Researcher: The target is a lipoyl-binding domain-containing protein from a Planctomycetaceae bacterium, possibly just one domain of it, with the sequence MMTPIVLPNLGAQEHQIRLVQWLVDTGDRVLEGDRVAEVLVGGVLFHVAAPAEGVVQRTIESEGTPLDSHVQLGFIESESR

The starting design is a 67-residue minibinder: MTIRFKLSDRALVKITEEDGVITFRAAVKINGVVYYLSSRSTSPDREYNRRKLERFLRIIRSLLAQN

Predicted structure:
Amino acid sequence: MMTPIVLPNLGAQEHQIRLVQWLVDTGDRVLEGDRVAEVLVGGVLFHVAAPAEGVVQRTIESEGTPLDSHVQLGFIESESR
Amino acid sequence: MTIRFKLSDRALVKITEEDGVITFRAAVKINGVVYYLSSRSTSPDREYNRRKLERFLRIIRSLLAQN
């Protein structure tokens, strides 16, 4: 089971959106609600929470990377049993 | 000093002031996912801090409107 880690719809925003840092590494186990990434939106820090329990897979790795609205940062891999 | 209020059923805001630092925090729920927002100021300028809060709230309201 794979659950995507996504940014919400930011619309036609003029805000600079940047990945500041991941708070977890690929392979780390997280619980639903754990903070996994820090993103900067127009001078405001966003902390993205894990949408499910499981193992994190980071897709966007580079800190400071400019991001688009709706971008997927990574995903949570959960047991299907 | 701590102030808490709801912007909507999906957004809670908390403002704290401690040792000259003002911190603006929010939790916003969109499609079952919670996003945490924060901003802070160490400025003593009241007008600057008011404008910073207004920008913080504007971002939250924009998120709620778009989602």
């Amino acid at each position: 089971m794979m659950t995507p880690i996504v940014l919400p719809n930011l619309g036609a925003q003029e805000h600079q959106i940047r990945l500041v840092q991941w708070l977890v590494d690929t392979g780390d186990r997280v619980l639903e609600g754990d903070r996994v990434a820090e993103v900067l939106v127009g001078g405001v820090l966003f902390h993205v929470a894990a949408p499910a329990e499981g193992v994190v897979q980071r897709t966007i790795e580079s800190e400071g990377t400019p991001l688009d609205s709706h971008v997927q940062l990574g995903f949570i891999e959960s047991e299907s049993r | 000093m701590t102030i808490r209020f709801k912007l909507s059923d999906r957004a809670l805001v908390k403002i704290t002031e401690e040792d000259g630092v003002i911190t603006f925090r929010a939790a916003v729920k969109i499609n079952g996912v919670v996003y945490y927002l924060s901003s802070r100021s160490t400025s003593p300028d009241r007008e600057y801090n008011r404008r910073k809060l207004e920008r913080f709230l504007r971002i939250i309201r924009s998120l709620l409107a778009q989602n």

How does it sit on the target?

Modeller: Every structure and outcome here is computed, and none rests on a binding measurement. The binder lays its fourth strand alongside a target strand, with backbone hydrogen bonds from its Y36 and S38 to target H47 and L45. On that binder strand, Y35 rests against target P8 and F46, Y36 against R35 and H47, and L37 against V44 and F46.

The binder's helix adds F56 on target V44, I59 on H15 and V44, and L63 on P8, L10 and F46. Binder S62 hydrogen-bonds to target Q13, while Q66 and the terminal N67 meet target N9. This design is our reference until a mutant betters it.

Researcher: If a mutant with I30L and Y35L were made, would it lose its grip on the target?

Modeller: Yes, its predicted grip loosens drastically. In the reference, binder I30, on the third strand, grazes target P8, and Y35 lies against P8 and F46. The mutant has no reliable placement, so its contacts can't be read. Leucine may be a poor substitute for a flat ring against proline and phenylalanine, but either swap could be responsible.

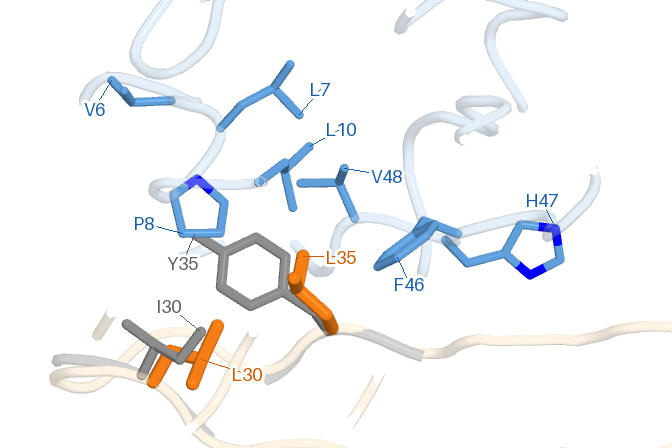
Binder swaps Y35L and I30L near target P8, L10 and F46, with old side chains gray, new ones orange and target residues blue. Only one of the repeated predictions is pictured each time, with dashes for its possible hydrogen bonds; a bond that most other predictions lack is treated as absent in the text.

Researcher: Gain, loss or no change from V34S with L37M?

Modeller: Essentially no predicted change. On the pairing strand, binder V34 only brushes target A49, whereas S34 makes a backbone hydrogen bond to it. M37 covers target V44 and F46 as leucine does, plausibly because it is also flexible and nonpolar. The binder's helix picks up contacts too, I59 with target F46 and a hydrogen bond from Q66 to target N9, without any net benefit.

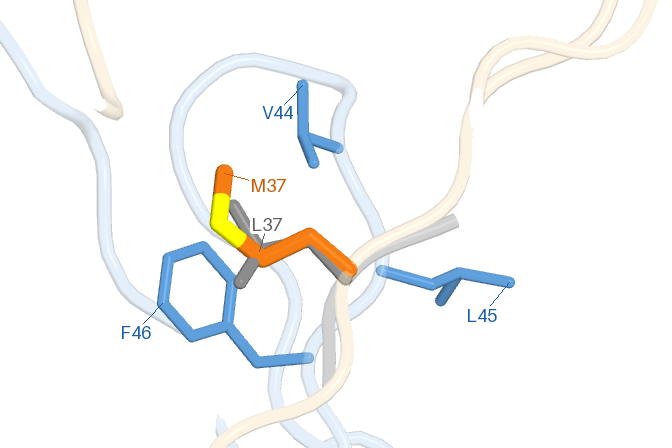
Binder swap L37M beside target V44, L45 and F46.

Researcher: What consequence does S38N have for binding?

Modeller: None to speak of in the prediction. Asparagine keeps the backbone hydrogen bond to target L45 and adds side-chain contact with it, and binder S39 gains a hydrogen bond to the backbone of target G43. Strand pairing uses main-chain atoms, which may be why the side chain matters little.

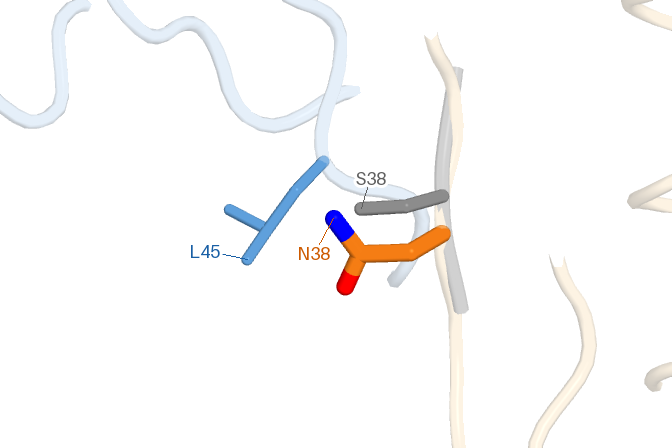
Binder swap S38N next to target L45.

Researcher: If we introduce S38L, should we expect the binder to improve?

Modeller: No, expect no meaningful change. Leucine also preserves the backbone bond and leans against target L45. With serine, asparagine and leucine faring alike, this position seems indifferent to polarity.

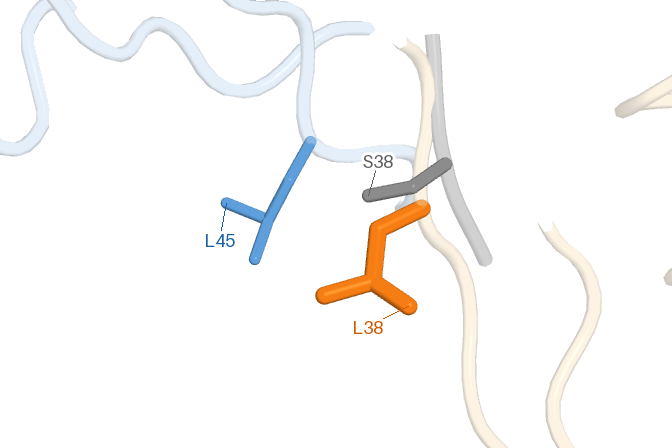
Binder swap S38L next to target L45.

Researcher: Does the mutant with V34W and F56Y outperform the reference?

Modeller: No, they are predicted to perform alike. For all its bulk, binder W34 only skims target A49, as valine does. In the helix, Y56 keeps phenylalanine's contact with target V44, and binder V33 now reaches target P51. A level result for a pair doesn't establish that each swap is harmless.

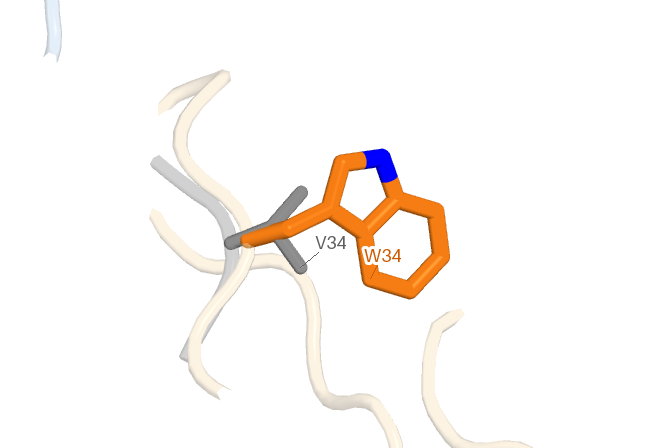
Binder swap V34W, with no target residue close enough to be drawn.

Researcher: Do R58H and L63V together confer improved recognition of the target?

Modeller: Yes, predicted recognition improves, and this mutant becomes the reference. Both swaps are in the helix. Binder R58 has no lasting contact, while H58 lightly touches target E14 and H15. V63 keeps target L10 but gives up leucine's contacts with P8 and F46. A shorter side chain might let the helix settle more comfortably, though the contacts don't explain the gain, and neither swap can claim it alone.

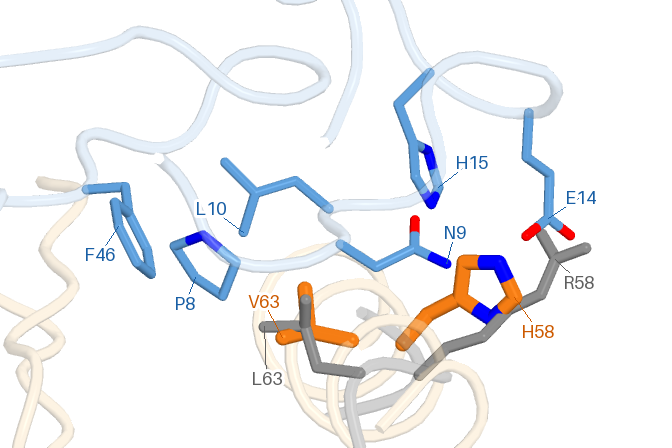
Binder swaps L63V and R58H near target P8, L10, E14, H15 and F46.

Researcher: Would F56H loosen the grip of this new reference?

Modeller: Yes, the modelled grip loosens. Binder F56 sits against target V44, and histidine hardly reaches it. A smaller, more polar ring is probably a poorer cover for valine's methyl groups.

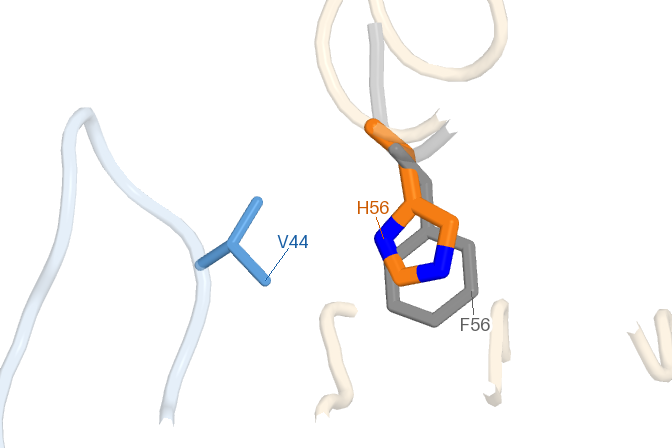
Binder swap F56H beside target V44.

Researcher: Is Y35W with N67H a gain, a loss or neither?

Modeller: A large predicted loss. Binder W35 keeps target P8 and F46 and adds V48. At the binder's end, H67 retains asparagine's contact with target N9 and the hydrogen bond to its backbone, and adds P8. Those contacts give no reason for the fall. Larger rings might crowd the area around P8, but I can't assign the loss to either swap.

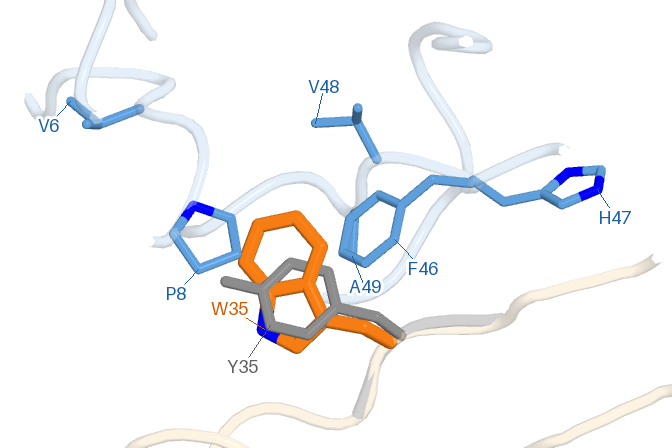
Binder swap Y35W among target P8, F46, V48 and A49.

Researcher: What does F56Y do to binding on its own?

Modeller: Binding is predicted to weaken. Tyrosine still meets target V44, so no lost contact accounts for it. Its hydroxyl may be awkward in nonpolar surroundings. Any such cost must depend on context, since the same swap made no net difference alongside V34W in the starting design.

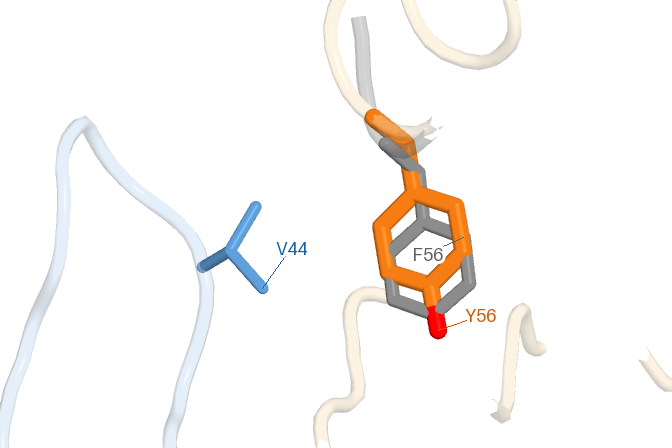
Binder swap F56Y beside target V44.

Researcher: Should we expect an improvement from I59V with Q66N?

Modeller: Yes, improvement is expected, and both swaps pass into the reference. Each shortens a helix side chain by one carbon. Binder I59 contacts target H15, V41 and V44, whereas V59 keeps only the valines, a nonpolar match. N66 stays against target N9 but lacks glutamine's hydrogen bond to it and contact with G11. The helix may fit better with compact side chains, though that is an inference and the two effects aren't separated.

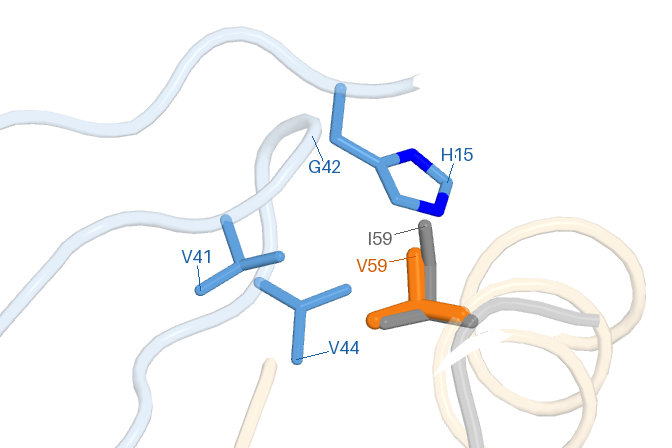
Binder swap I59V near target H15, V41, G42 and V44.

Researcher: Does F56L outperform that reference?

Modeller: No, it is predicted to underperform. Leucine maintains the contact with target V44, but binder N67 no longer rests against target N9. Histidine, tyrosine and leucine each fall short as single swaps, which suggests that this spot favors phenylalanine's combination of size, flatness and nonpolarity.

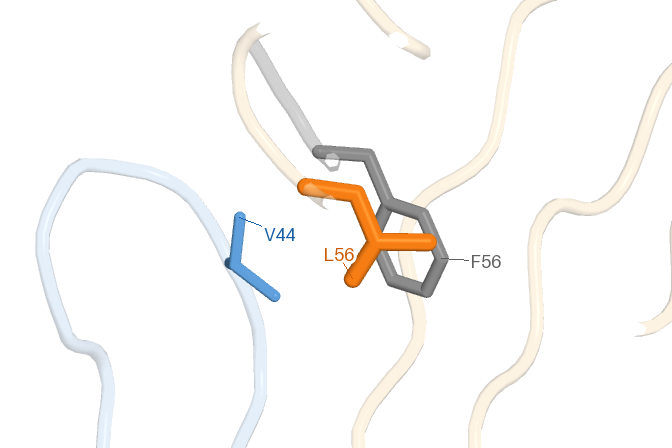
Binder swap F56L beside target V44.

Researcher: Does I30V improve recognition?

Modeller: No, computed recognition worsens. In the current reference, binder I30 sits against target P8, and the shorter valine only grazes it. Other contacts shift as well. Binder Y35 gains target L7 and a hydrogen bond to the V6 backbone but leaves A49. Binder V59 trades target V41 for F46, and S62 loses a hydrogen bond to target E14. Isoleucine's extra carbon seems to help hold the arrangement in place.

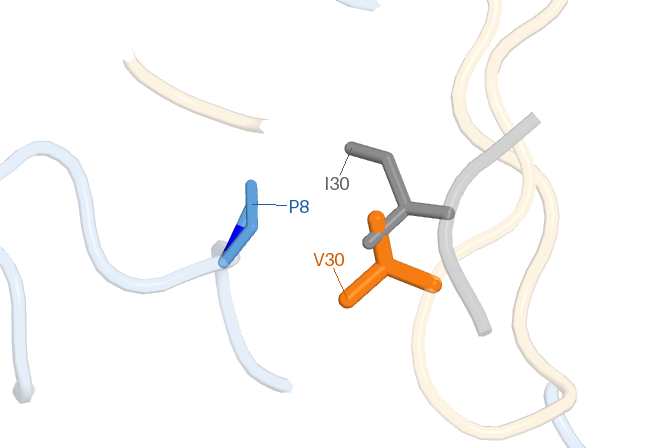
Binder swap I30V beside target P8.

Researcher: Would a mutant with Y35F and L37F lose grip?

Modeller: Yes, its grip is predicted to slacken. Without the hydroxyl, binder F35 keeps target P8 and F46 but loses A49. F37 reaches target L10 in addition to leucine's partners, V44 and F46. The lost reach at 35 could be the cost, or a rigid ring at 37 could be too bulky.

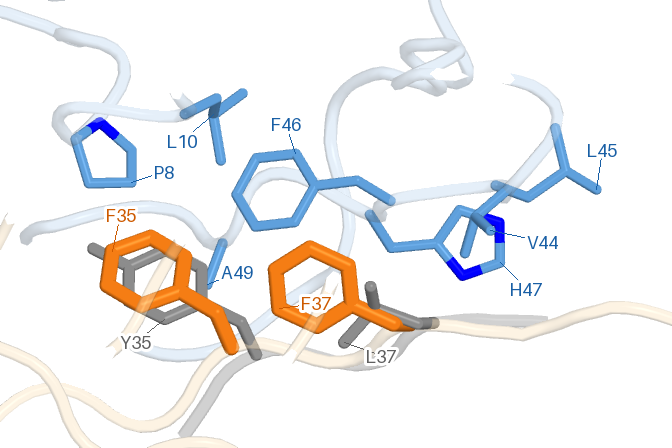
Binder swaps Y35F and L37F near target P8, L10, V44, F46 and A49.

Researcher: Gain, loss or no change from S39E with R55W?

Modeller: A predicted loss. Binder S39, on the pairing strand, skims target G43, and glutamate makes only glancing contact with G43 and V44. In the helix, R55 brushes target G42, while W55 lies against H15 and hydrogen-bonds to the G42 backbone. Meanwhile binder Y35 loses target A49. The new contacts might come at the expense of the fit elsewhere, but the cause is unclear.

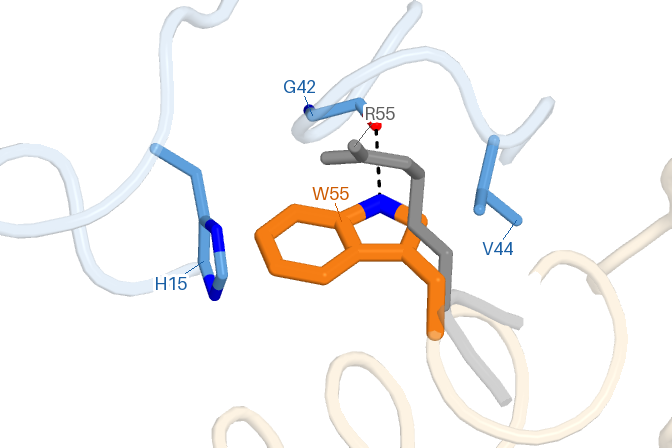
Binder swap R55W near target H15, G42 and V44.

Researcher: What consequence does N66D have?

Modeller: Weaker predicted binding. Aspartate contacts target N9 as asparagine does, but neighboring binder N67 stops nestling against N9. The swap keeps the shape while replacing a hydrogen-bond donor with a negative charge, so a neutral amide probably suits this loop better.

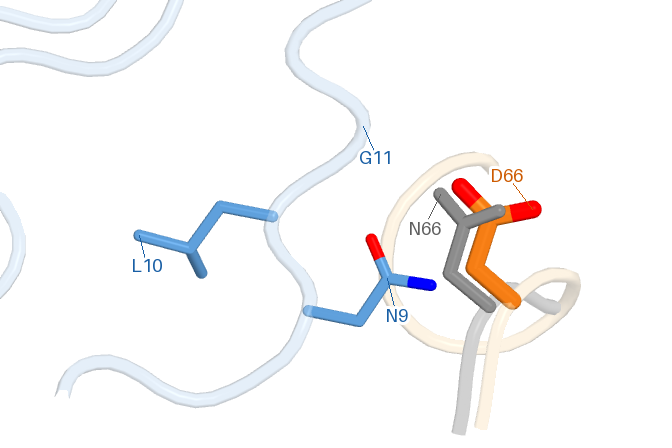
Binder swap N66D near target N9, L10 and G11.

Researcher: If we introduce L37R and N67H, should we expect a better binder?

Modeller: No, expect a steep decline. In the reference, binder L37 covers target V44 and F46, and N67 bonds to the backbone of target N9. The mutant finds no dependable binding position. Burying arginine's charge against nonpolar side chains is likely costly, but N67H also appears in the earlier large loss with Y35W, so both swaps are suspect.

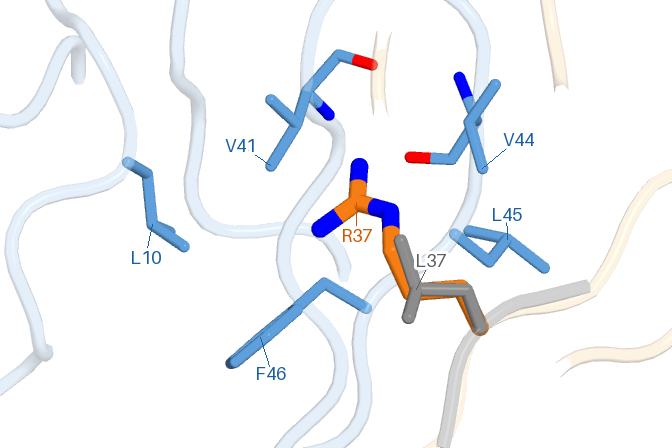
Binder swap L37R, laid onto the earlier design's pose, near target L10, V41, V44 and F46.

Researcher: Does V33L outperform the reference?

Modeller: Yes, it is predicted to do better, and it takes over as the reference. Near the start of the pairing strand, binder V33 has only a faint contact with target A49. Leucine reaches target E32 and P51, and binder Y35 gains target V48. The longer nonpolar side chain probably extends the interface over the proline ring and the carbon stem of the glutamate.

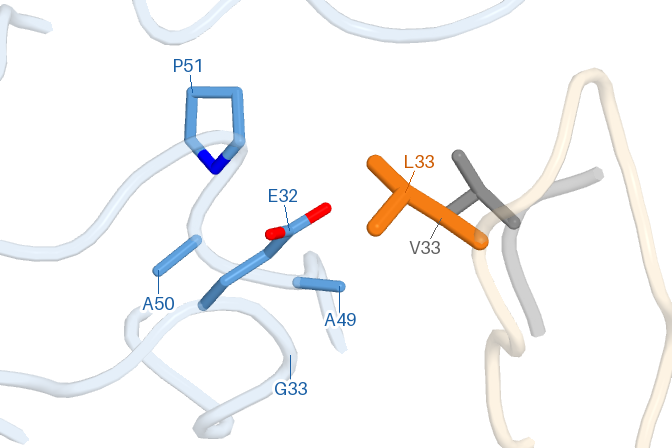
Binder swap V33L near target E32, A49 and P51.

Researcher: Do S39H and N66D together improve recognition?

Modeller: No, recognition worsens in the prediction. Binder H39 turns serine's slight contact with target G43 into a hydrogen bond to its backbone. D66 stays against target N9, while binder S62 no longer lies against target H15. N66D is unfavorable alone and may explain this result, leaving histidine's own effect uncertain.

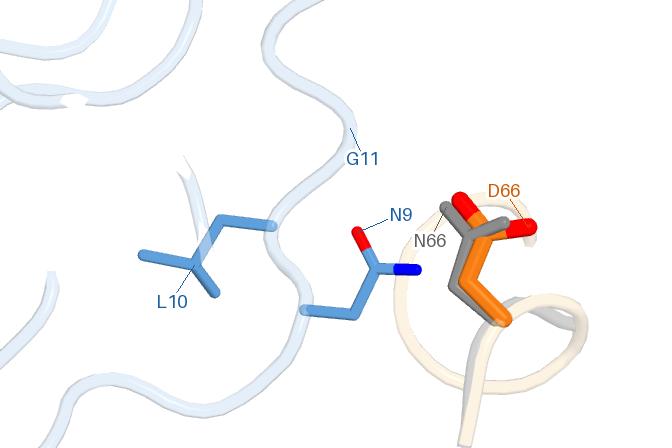
Binder swap N66D, from the mutant also carrying S39H, near target N9, L10 and G11.

Researcher: Which design comes out best overall?

Modeller: The one carrying V33L, R58H, I59V, L63V and Q66N. It is predicted to bind far better than the start, with a confidently modelled interface. Its sequence is MTIRFKLSDRALVKITEEDGVITFRAAVKINGLVYYLSSRSTSPDREYNRRKLERFLHVIRSVLANN

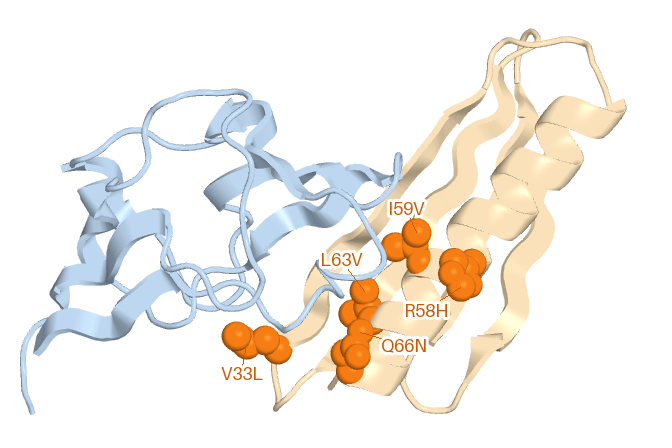
The whole final complex, with the target pale blue, the binder pale orange and the side chains that differ from the start as orange spheres.

Researcher: So what does this target want from a binder?

Modeller: The predictions favor a strand paired with target L45 and H47 through the backbones of binder residues 38 and 36, with some freedom of side chain at 38. Around it they favor mostly nonpolar cover: binder I30 on target P8, L33 on E32 and P51, Y35 across P8, F46, V48 and A49, and L37 on V44 and F46. Methionine appears tolerable at 37.

In the binder's helix, they favor phenylalanine at 56 against target V44, and compact valines at 59 and 63 facing target V41, V44 and L10, although each valine arrives with a partner swap. Small, neutral polar residues complete the interface, with binder S62 hydrogen-bonding to target E14 and H15, and N66 and N67 meeting target N9.

They argue against shortening I30, replacing F56 or putting a negative charge at 66. Replacing Y35, placing arginine or phenylalanine at 37 and putting histidine at 67 also look risky, on the evidence of paired swaps only. Added contacts alone are a poor guide to predicted binding here, so give priority to side chains whose size and polarity match the surface they face.